# Exploring a nanobody interface with an acetyltransferase

The target is an acetyltransferase from Pseudomonadota.

Target sequence: MMTTPIGEPSDTIHIGPATTRHFCNLRNVELASFETLRAAGAVTGDPAASSDEELQVYLDAGLLLAAFDGTESSVGYAGGYISEGWLHIGEVDVHPEWQRQGIGRRLINALLTEGRTRHLVGAMLTTDRFAPFNAPFYSSLGFQAIEGDACPVRLKEILAAEAVKGLNPLRRVAMVLVF

Starting nanobody, numbered sequentially along the chain: QVQLVESGGGLVQAGGSLRLSCAASGNISGMTLVGWYRQTPGSQRELVATIKRVPSWDAGNTNYVDSVKGRFTISGDNAKNTVYLQMSSLKPEDTAVYYCNLVDRDEEENKFSFYWGQGTQVTVSS

Folding the sequences together gives this model.
């Protein structure tokens, strides 16, 4: 079995909107990237991917972006939605074979640029506190943690739902960037 | 601990004007951004306007949603720790409960805090 080389350099990757015809491939990227998170201690259990309904929310918001190679295949994606004037970043994944080439940063920056263009207040997300490609990565983009009584109810509800799904609540953190 | 009190709502005829105030109390020296939001029954709160403090309230750091541009003006008064929403040319669709939101940056703990007021009703009759 050969997992060898990605045929295209990362400079041929372009970020653009995804549509429903890409959903299957986006989920495949999400499932493949799950093992990167597991190795870092960020997740446990069986791999899970976004449902059609979850991807449709991002698509309907105009905030479903993919990183396309030269063959219309996606190697990464990011999805978000708008709630109460804030951009919520719901999912960011890059296929393991394409990681560490800045694609995740490009996807996030594209979402943040769209949020600024729409004059949103800022961006919010939940992530693993310790994995270097999670909270430390978002901190490098200017996101800051928000915890305790200061945390908005919506983010607290998301964190509680994550704990019910089996994510370790001691590792999870909500983060905010004001534009 | 910060508390926000909105005032200035009421009943007004279409084409009229109202000025909303959002007075903040407590230790506010770290205020980063204030937003006015509005909500009708059965809907989520929607953003109306924001003003950012850098280092003082500045008209150049304001944003408005398209439906209120040219009609509403957000402004702030550092000395009174108060942010205003001047609403002109009011329409029946502006009828809603208006809330102010403060996003405060705690520089010592390097994190954000969110505060909401209780809301003030604006009713625009046709």
């Amino acid at each position: 079995m050969m997992t060898t080389p990605i045929g295209e350099p990362s400079d041929t990757i372009h970020i653009g909107p995804a549509t429903t015809r890409h959903f299957c491939n986006l989920r495949n990227v999400e499932l493949a990237s799950f093992e990167t998170l597991r190795a870092a201690g960020a997740v446990t259990g069986d791999p899970a991917a976004s449902s059609d309904e979850e991807l449709q929310v991002y698509l309907d918001a105009g905030l479903l972006l993919a990183a396309f190679d030269g063959t219309e295949s996606s190697v990464g994606y990011a999805g978000g939605y708008i709630s109460e004037g804030w951009l919520h970043i719901g999912e960011v994944d890059v296929h393991p074979e394409w990681q560490r080439q800045g694609i995740g940063r490009r996807l996030i920056n594209a979402l943040l640029t769209e949020g600024r263009t729409r004059h949103l207040v800022g961006a919010m997300l939940t992530t693993d506190r310790f994995a270097p490609f999670n909270a430390p990565f978002y901190s490098s983009l200017g996101f800051q943690a928000i915890e305790g009584d200061a945390c908005p109810v919506r983010l607290k509800e998301i964190l509680a739902a994550e704990a019910v799904k089996g994510l370790n609540p001691l590792r999870r953190v909500a983060m905010v960037l004001v534009f | 601990q910060v508390q926000l009190v909105e005032s200035g709502g009421g009943l007004v005829q279409a084409g009229g004007s109202l000025r909303l105030s959002c007075a903040a109390s407590g230790n506010i020296s770290g205020m980063t951004l204030v937003g006015w939001y509005r909500q009708t029954p059965g809907s989520q709160r929607e953003l109306v306007a924001t003003i950012k403090r850098v280092p003082s309230w500045d008209a150049g750091n304001t944003n408005y949603v398209d439906s209120v541009k040219g009609r509403f003006t957000i402004s702030g008064d550092n000395a009174k720790n108060t942010v205003y929403l001047q609403m002109s040319s009011l329409k029946p669709e502006d009828t809603a409960v208006y809330y102010c939101n403060l996003v405060d940056r705690d520089e010592e703990e390097n994190k954000f805090s969110f505060y909401w007021g209780q809301g003030t009703q604006v009713t625009v009759s046709s």

All structures are computed, as is every verdict on whether binding improves, worsens or holds; nothing is measured.

## 1. K111Q

The first mutant replaces Lys111, in the nanobody's CDR3 loop, with glutamine. The lysine only grazes the target's Gln144 and Ala145.

Predicted affinity is about the same, so the starting design remains the baseline, the best design so far. Gln111 makes no lasting contact with the target, and the lysine's positive charge seems to contribute little.

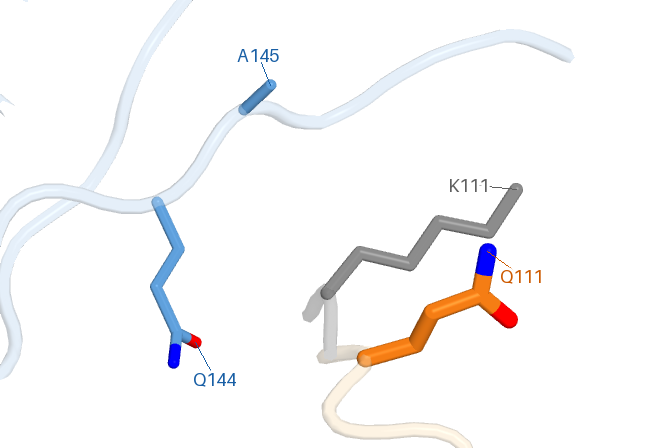
K111Q near target Gln144 and Ala145, with the old side chain in gray, the new one in orange and target residues in blue. Only one of the repeated predictions is pictured each time, with dashes for its possible hydrogen bonds; the text follows the consensus of the predictions, so the two can differ.

## 2. G30S and R105W

Gly30 in CDR1 has no steady partner on the target, while Arg105 in CDR3 brushes the target's Gln144. They become serine and tryptophan.

The predicted effect is negative, and the baseline stays. The mutant cannot be placed reliably on the target, so there are no contacts to explain the loss or assign it to either substitution.

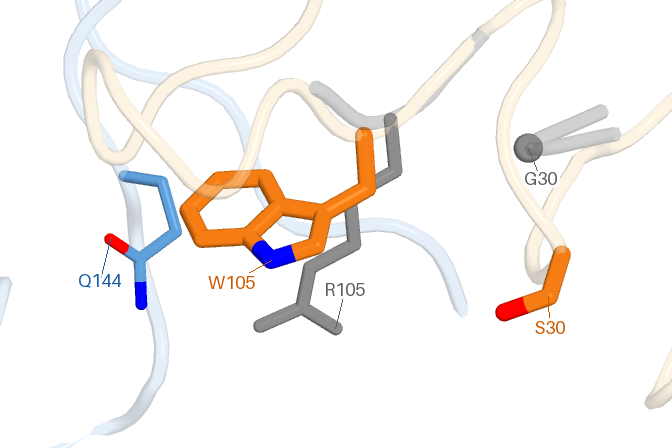
R105W and G30S, shown with target Gln144.

## 3. K52Y and F112T

Tyrosine replaces Lys52 in CDR2, which hydrogen-bonds to the backbone of the target's Phe179. Threonine replaces Phe112 in CDR3, which rests against the target's Gln144, Val176 and Val178.

The modelled interaction gets weaker, and neither substitution is kept. No dependable structure of the complex emerges. Losing the lysine's charged hydrogen-bond donor could be costly, as could removing a ring from the two valines, but this mutant cannot separate those effects.

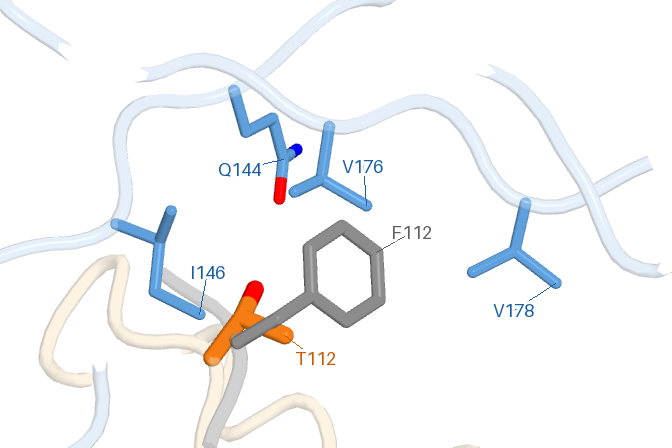
F112T laid onto the baseline's pose, with target Gln144, Ile146, Val176 and Val178.

## 4. K111Q and F112Y

K111Q returns, now alongside a substitution that adds a hydroxyl to the nanobody's Phe112. In the baseline, Lys111 skims the target's Gln144 and Ala145, and the phenylalanine ring lies on Gln144, Val176 and Val178.

Predicted affinity rises, and both substitutions enter the baseline. Tyr112 keeps the same partners, while Gln111 lightly touches the target's Gln144, Ala145 and Glu147. Since K111Q alone makes little difference, tyrosine is the likelier source of the gain. A ring with a polar tip may suit a patch where nonpolar valines meet a glutamine, although no new hydrogen bond appears.

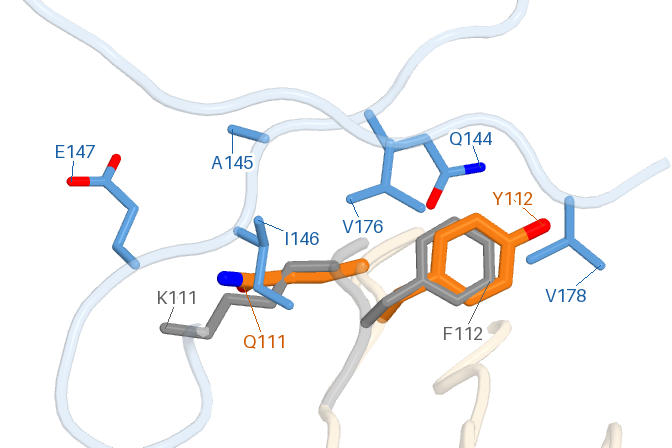
F112Y and K111Q beside target Gln144, Ala145, Ile146, Glu147, Val176 and Val178.

## 5. K52R

The nanobody's Lys52, hydrogen-bonded to the target backbone at Phe179, becomes arginine.

This substitution is predicted to be helpful and is carried forward. Arg52 preserves the bond. Elsewhere, nanobody Asn63 settles against target His119, while a backbone hydrogen bond between nanobody Phe114 and target Ala150 disappears. Arginine keeps the positive charge and offers longer reach and more donor groups, which probably make backbone oxygens easier to engage.

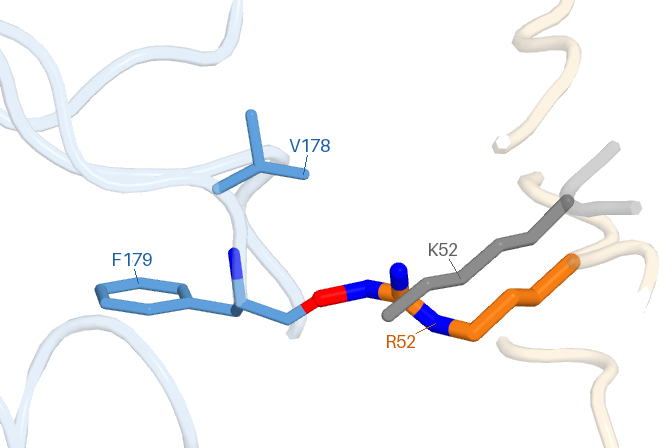
K52R next to target Val178 and Phe179.

## 6. L33V

Leu33 in CDR1 sits against the target's Val121. Valine keeps the position hydrophobic but shortens the side chain.

The modelled interaction gets much stronger, making this mutant the baseline. Val33 has only glancing contact with the target's Val121 and Val178, and over in CDR3, Gln111 gains a hydrogen bond to the backbone of target Glu147. The local contacts do not explain so large a gain. One possibility is that the smaller residue lets the rest of the nanobody seat itself better.

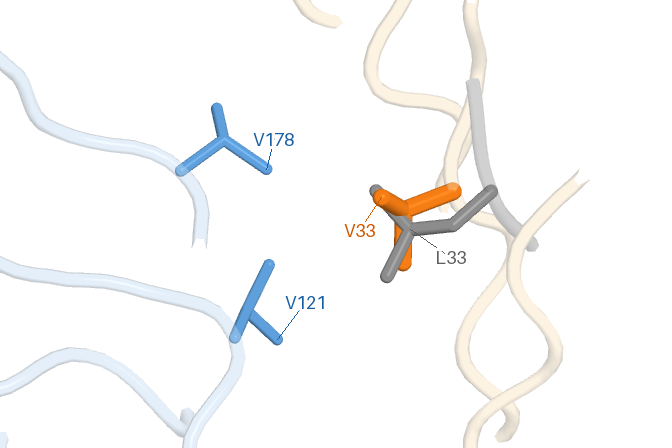
L33V with target Val121 and Val178.

## 7. D58E

Asp58 in CDR2 makes no persistent contact with the target. Glutamate lengthens it by a carbon and retains the negative charge.

The predicted effect is neutral, and the baseline keeps its aspartate. Glu58 finds no steady partner either, which suggests that this position lies outside the working interface.

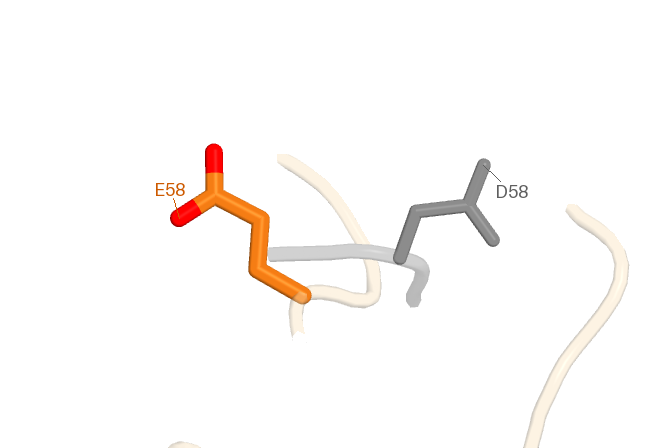
D58E, with no target residue close enough to be drawn.

## 8. Y112R

Arginine takes the place of the nanobody's Tyr112, which in the current baseline leans on the target's Val176 and Val178.

Predicted affinity falls sharply, so tyrosine stays. Yet Arg112 looks well connected: it hydrogen-bonds to target Gln144, pairs backbone to backbone with Ala145, and lies against Ile146 and both valines. The nanobody's Val33, Val103 and Phe114 also gain contacts. However, neighboring Gln111 loses its hold on target Ile146 and the Glu147 backbone.

That loss, or the cost of pulling a charged group out of water onto a largely nonpolar patch, may outweigh the additions. More contacts need not mean a better design.

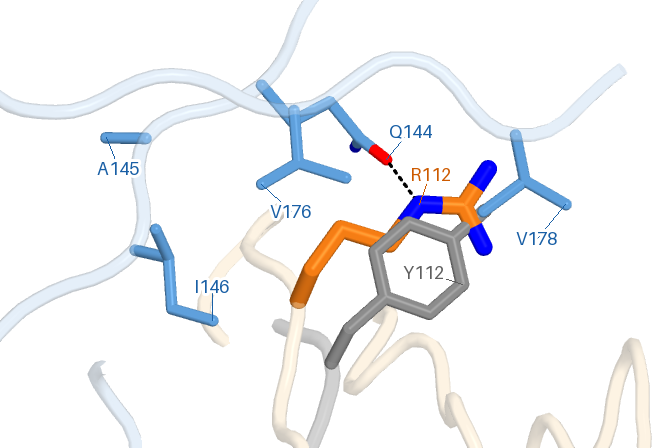
Y112R among target Gln144, Ala145, Ile146, Val176 and Val178.

## 9. Q111R and F114I

Two CDR3 residues change together, to arginine and isoleucine. Gln111 contacts the target's Ile146 and hydrogen-bonds to the Glu147 backbone, while Phe114 nestles among the target's Trp86, Met124, Ile146 and Pro152.

The pair is predicted to be harmless but offers no clear advantage, and the baseline is unchanged. Arg111 merely brushes target Gln144. Ile114 loses Met124, keeps the other hydrophobic partners and forms a backbone hydrogen bond with target Ala150. The nanobody's Val103, Asn110 and Ser113 pick up contacts with target Trp86, Gln144 and Ala150, respectively, so gains and losses may roughly cancel.

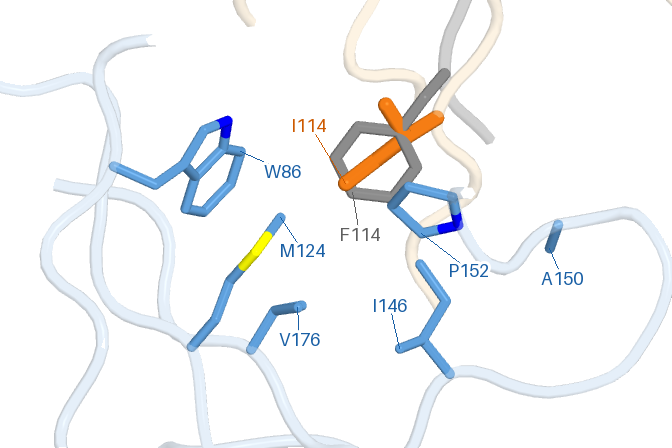
F114I with target Trp86, Met124, Ile146, Ala150, Pro152 and Val176.

## 10. G30S and R105W

The substitutions of mutant 2 are applied to the current baseline. The nanobody's Gly30 still has no regular target contact, and its Arg105 now hydrogen-bonds to the target's Gln144.

This time the predicted effect is positive, and both are kept. Ser30 remains unengaged, while Trp105 lies against Gln144. Nanobody Tyr112 trades target Val176 for Ile146, and Phe114 takes up the contact with Val176.

Tryptophan's broad face may help arrange CDR3 on the target, though neither substitution is tested alone. The reversal from mutant 2 suggests that their value depends on the substitutions adopted in between.

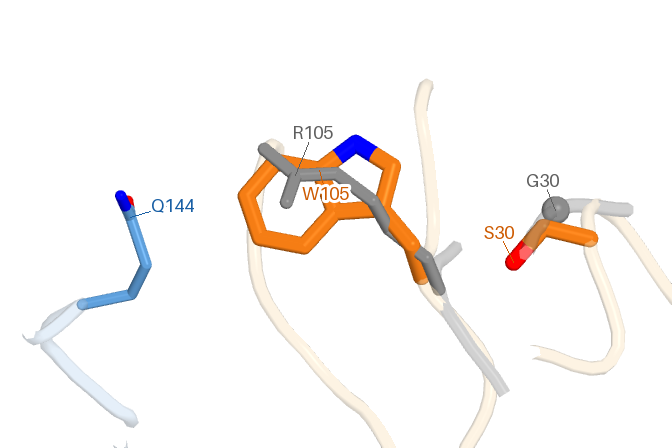
R105W and G30S, with the target's Gln144 drawn.

## 11. V103N

Val103 in CDR3 makes light contact with the target's Trp86, Val121 and Val178. Its replacement, asparagine, is similar in size but polar.

The substitution is predicted to be very harmful and is dropped. With no trustworthy model of the complex, the reason is uncertain. The valine's target neighbors are all hydrophobic, so an amide here could give up water without finding hydrogen bonds in return.

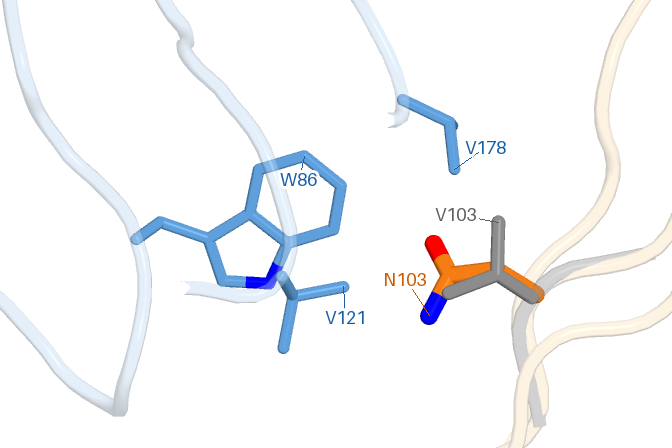
V103N laid onto the baseline's pose, with target Trp86, Val121 and Val178.

## 12. Q111F and F114W

Both CDR3 side chains grow, to phenylalanine and tryptophan. Gln111 currently meets the target's Ile146 and Ala150 and bonds to the Glu147 backbone. Phe114 contacts target Trp86, Met124, Ile146, Pro152 and Val176.

The modelled interaction gets much weaker, and the baseline stands. Phe111, whose side chain cannot make that hydrogen bond, only skims target Ala145. Trp114 retains most partners but cedes Val176 to the nanobody's Tyr112. Farther away, Arg52 loses its bonds to the target backbone at Leu120 and Val121. The added bulk may shift the nanobody, although the blame cannot be pinned on one substitution.

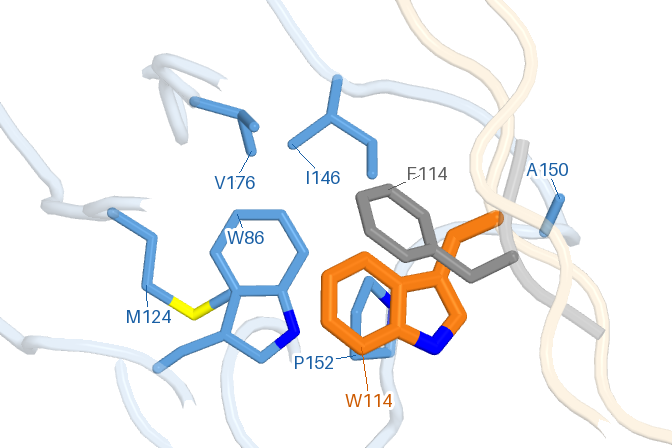
F114W with target Trp86, Met124, Ile146, Ala150, Pro152 and Val176.

## 13. Y112R and S113R

Adjacent CDR3 residues both become arginine. Tyr112 lies across the target's Gln144, Ile146 and Val178, and Ser113 just reaches its Ala150.

The predicted effect is strongly negative, so the pair is discarded. The mutant has no reliable placement on the target. The result agrees with mutant 8 in suggesting that arginine is a poor substitute for the ring, but it says little about position 113 alone.

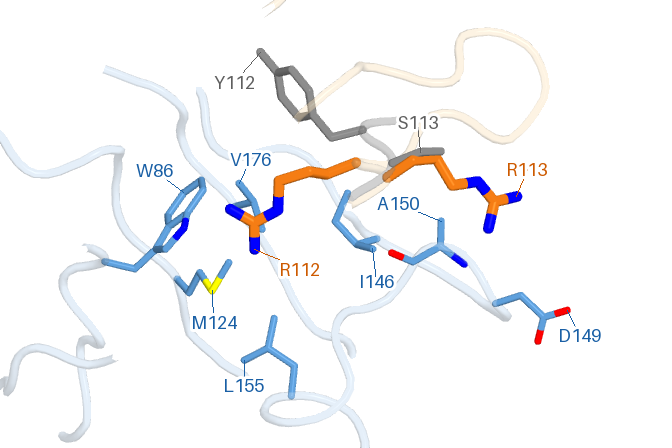
Y112R and S113R laid onto the baseline's pose, with target residues including Trp86, Ile146, Ala150 and Val176.

## 14. R52L and Y112W

Leucine replaces the nanobody's Arg52, which hydrogen-bonds to the target backbone at Leu120, Val121 and Phe179 and also rests on Phe179. Tryptophan replaces Tyr112, the partner of target Gln144, Ile146 and Val178.

Predicted affinity falls steeply, and neither is adopted. Leu52 has no stable contact with the target. Trp112 covers Val176 and Val178 but leaves Gln144 and Ile146. Losing the arginine's hydrogen bonds is a plausible cause, and the larger ring may also fit less well.

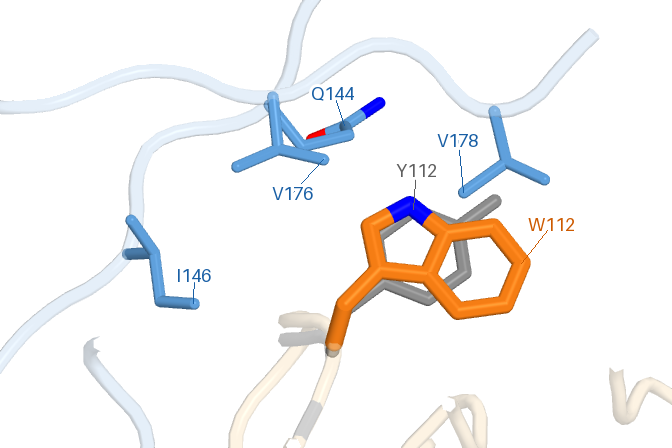
Y112W beside target Gln144, Ile146, Val176 and Val178.

## 15. Y112L

Here the nanobody's Tyr112 changes alone, exchanging the ring that meets target Gln144, Ile146 and Val178 for a branched leucine.

A much weaker modelled interaction results, and tyrosine is retained. Leu112 contacts only target Val176. Nanobody Asn110 gains a hydrogen bond to target Gln144, but Gln111 loses its bond to the Glu147 backbone, as in mutant 8. Hydrophobicity alone seems insufficient: tyrosine's flat shape probably both spans the patch and helps position its neighbor.

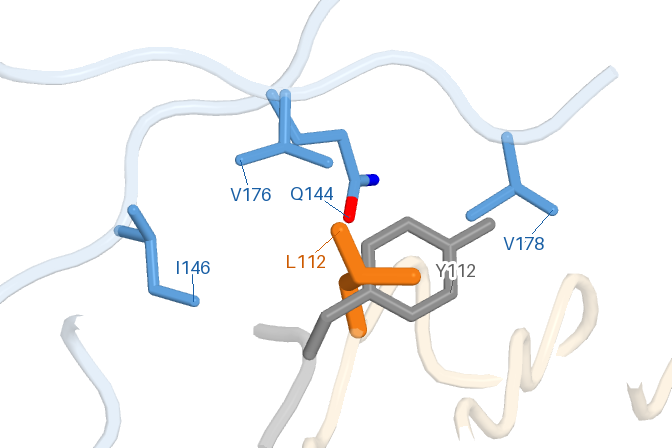
Y112L beside target Gln144, Ile146, Val176 and Val178.

## 16. R52I and W105Y

The nanobody's Arg52, bonded to the target backbone at Leu120, Val121 and Phe179, becomes isoleucine. Its Trp105, which lies against target Gln144, becomes tyrosine.

Together they are predicted to be very harmful, leaving the baseline in place. The complex is too uncertain to reveal new contacts. Isoleucine's side chain, like leucine's, cannot donate hydrogen bonds, which may explain the loss, but the smaller ring at 105 could contribute too.

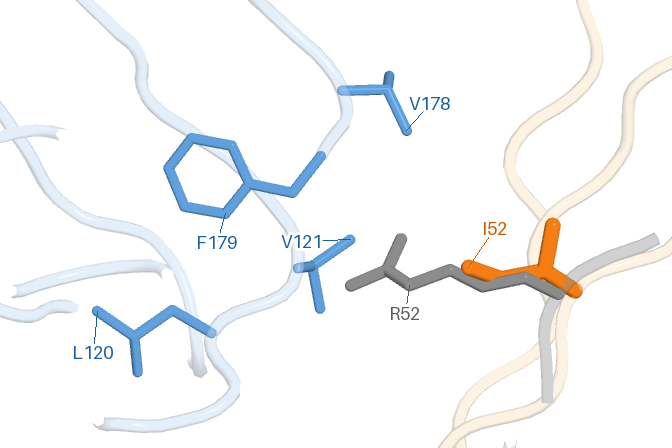
R52I laid onto the baseline's pose, with target Leu120, Val121, Val178 and Phe179.

## What this target wants from a binder

The best design overall is mutant 10, carrying G30S, L33V, K52R, R105W, K111Q and F112Y. Its predicted affinity is far above that of the starting nanobody, and its interface is modelled with confidence.

Final sequence: QVQLVESGGGLVQAGGSLRLSCAASGNISSMTVVGWYRQTPGSQRELVATIRRVPSWDAGNTNYVDSVKGRFTISGDNAKNTVYLQMSSLKPEDTAVYYCNLVDWDEEENQYSFYWGQGTQVTVSS

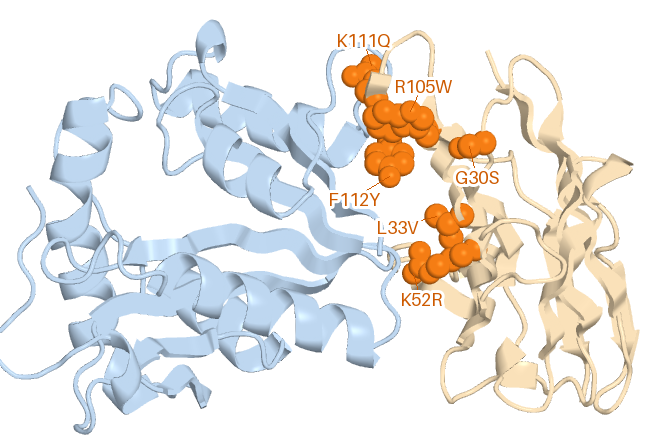
The whole final complex, with the target in pale blue, the nanobody in pale orange and side chains that differ from the start as orange spheres.

The predictions favor a CDR3 that covers the target's hydrophobic surface with well-fitted side chains. Tyrosine is the preferred residue tried at 112, against target Gln144, Ile146 and Val178. Phe114 fills the patch around target Trp86, Met124 and Pro152, while Gln111 bonds to the Glu147 backbone, though isoleucine at 114 and arginine at 111 are tolerated together. Position 103 appears to need a nonpolar residue. Trp105, paired with Ser30, is favored only in the later background.

Outside CDR3, the predictions favor a compact valine at 33 and a long hydrogen-bond donor, arginine, at 52 to reach the target backbone at Leu120, Val121 and Phe179. The framework contributes too, although its preferences are untested: Tyr37 hydrogen-bonds to the backbone of target Glu84, Arg45 forms a salt bridge with that glutamate, Leu47 covers target Gly85, and Asn63 bonds to target His119.

The clearest things to avoid are arginine or leucine at 112 and asparagine at 103, each predicted to be very harmful alone. Mutants that remove the positive charge at 52, or put larger aromatics at both 111 and 114, also fare poorly, though that evidence comes only from paired substitutions.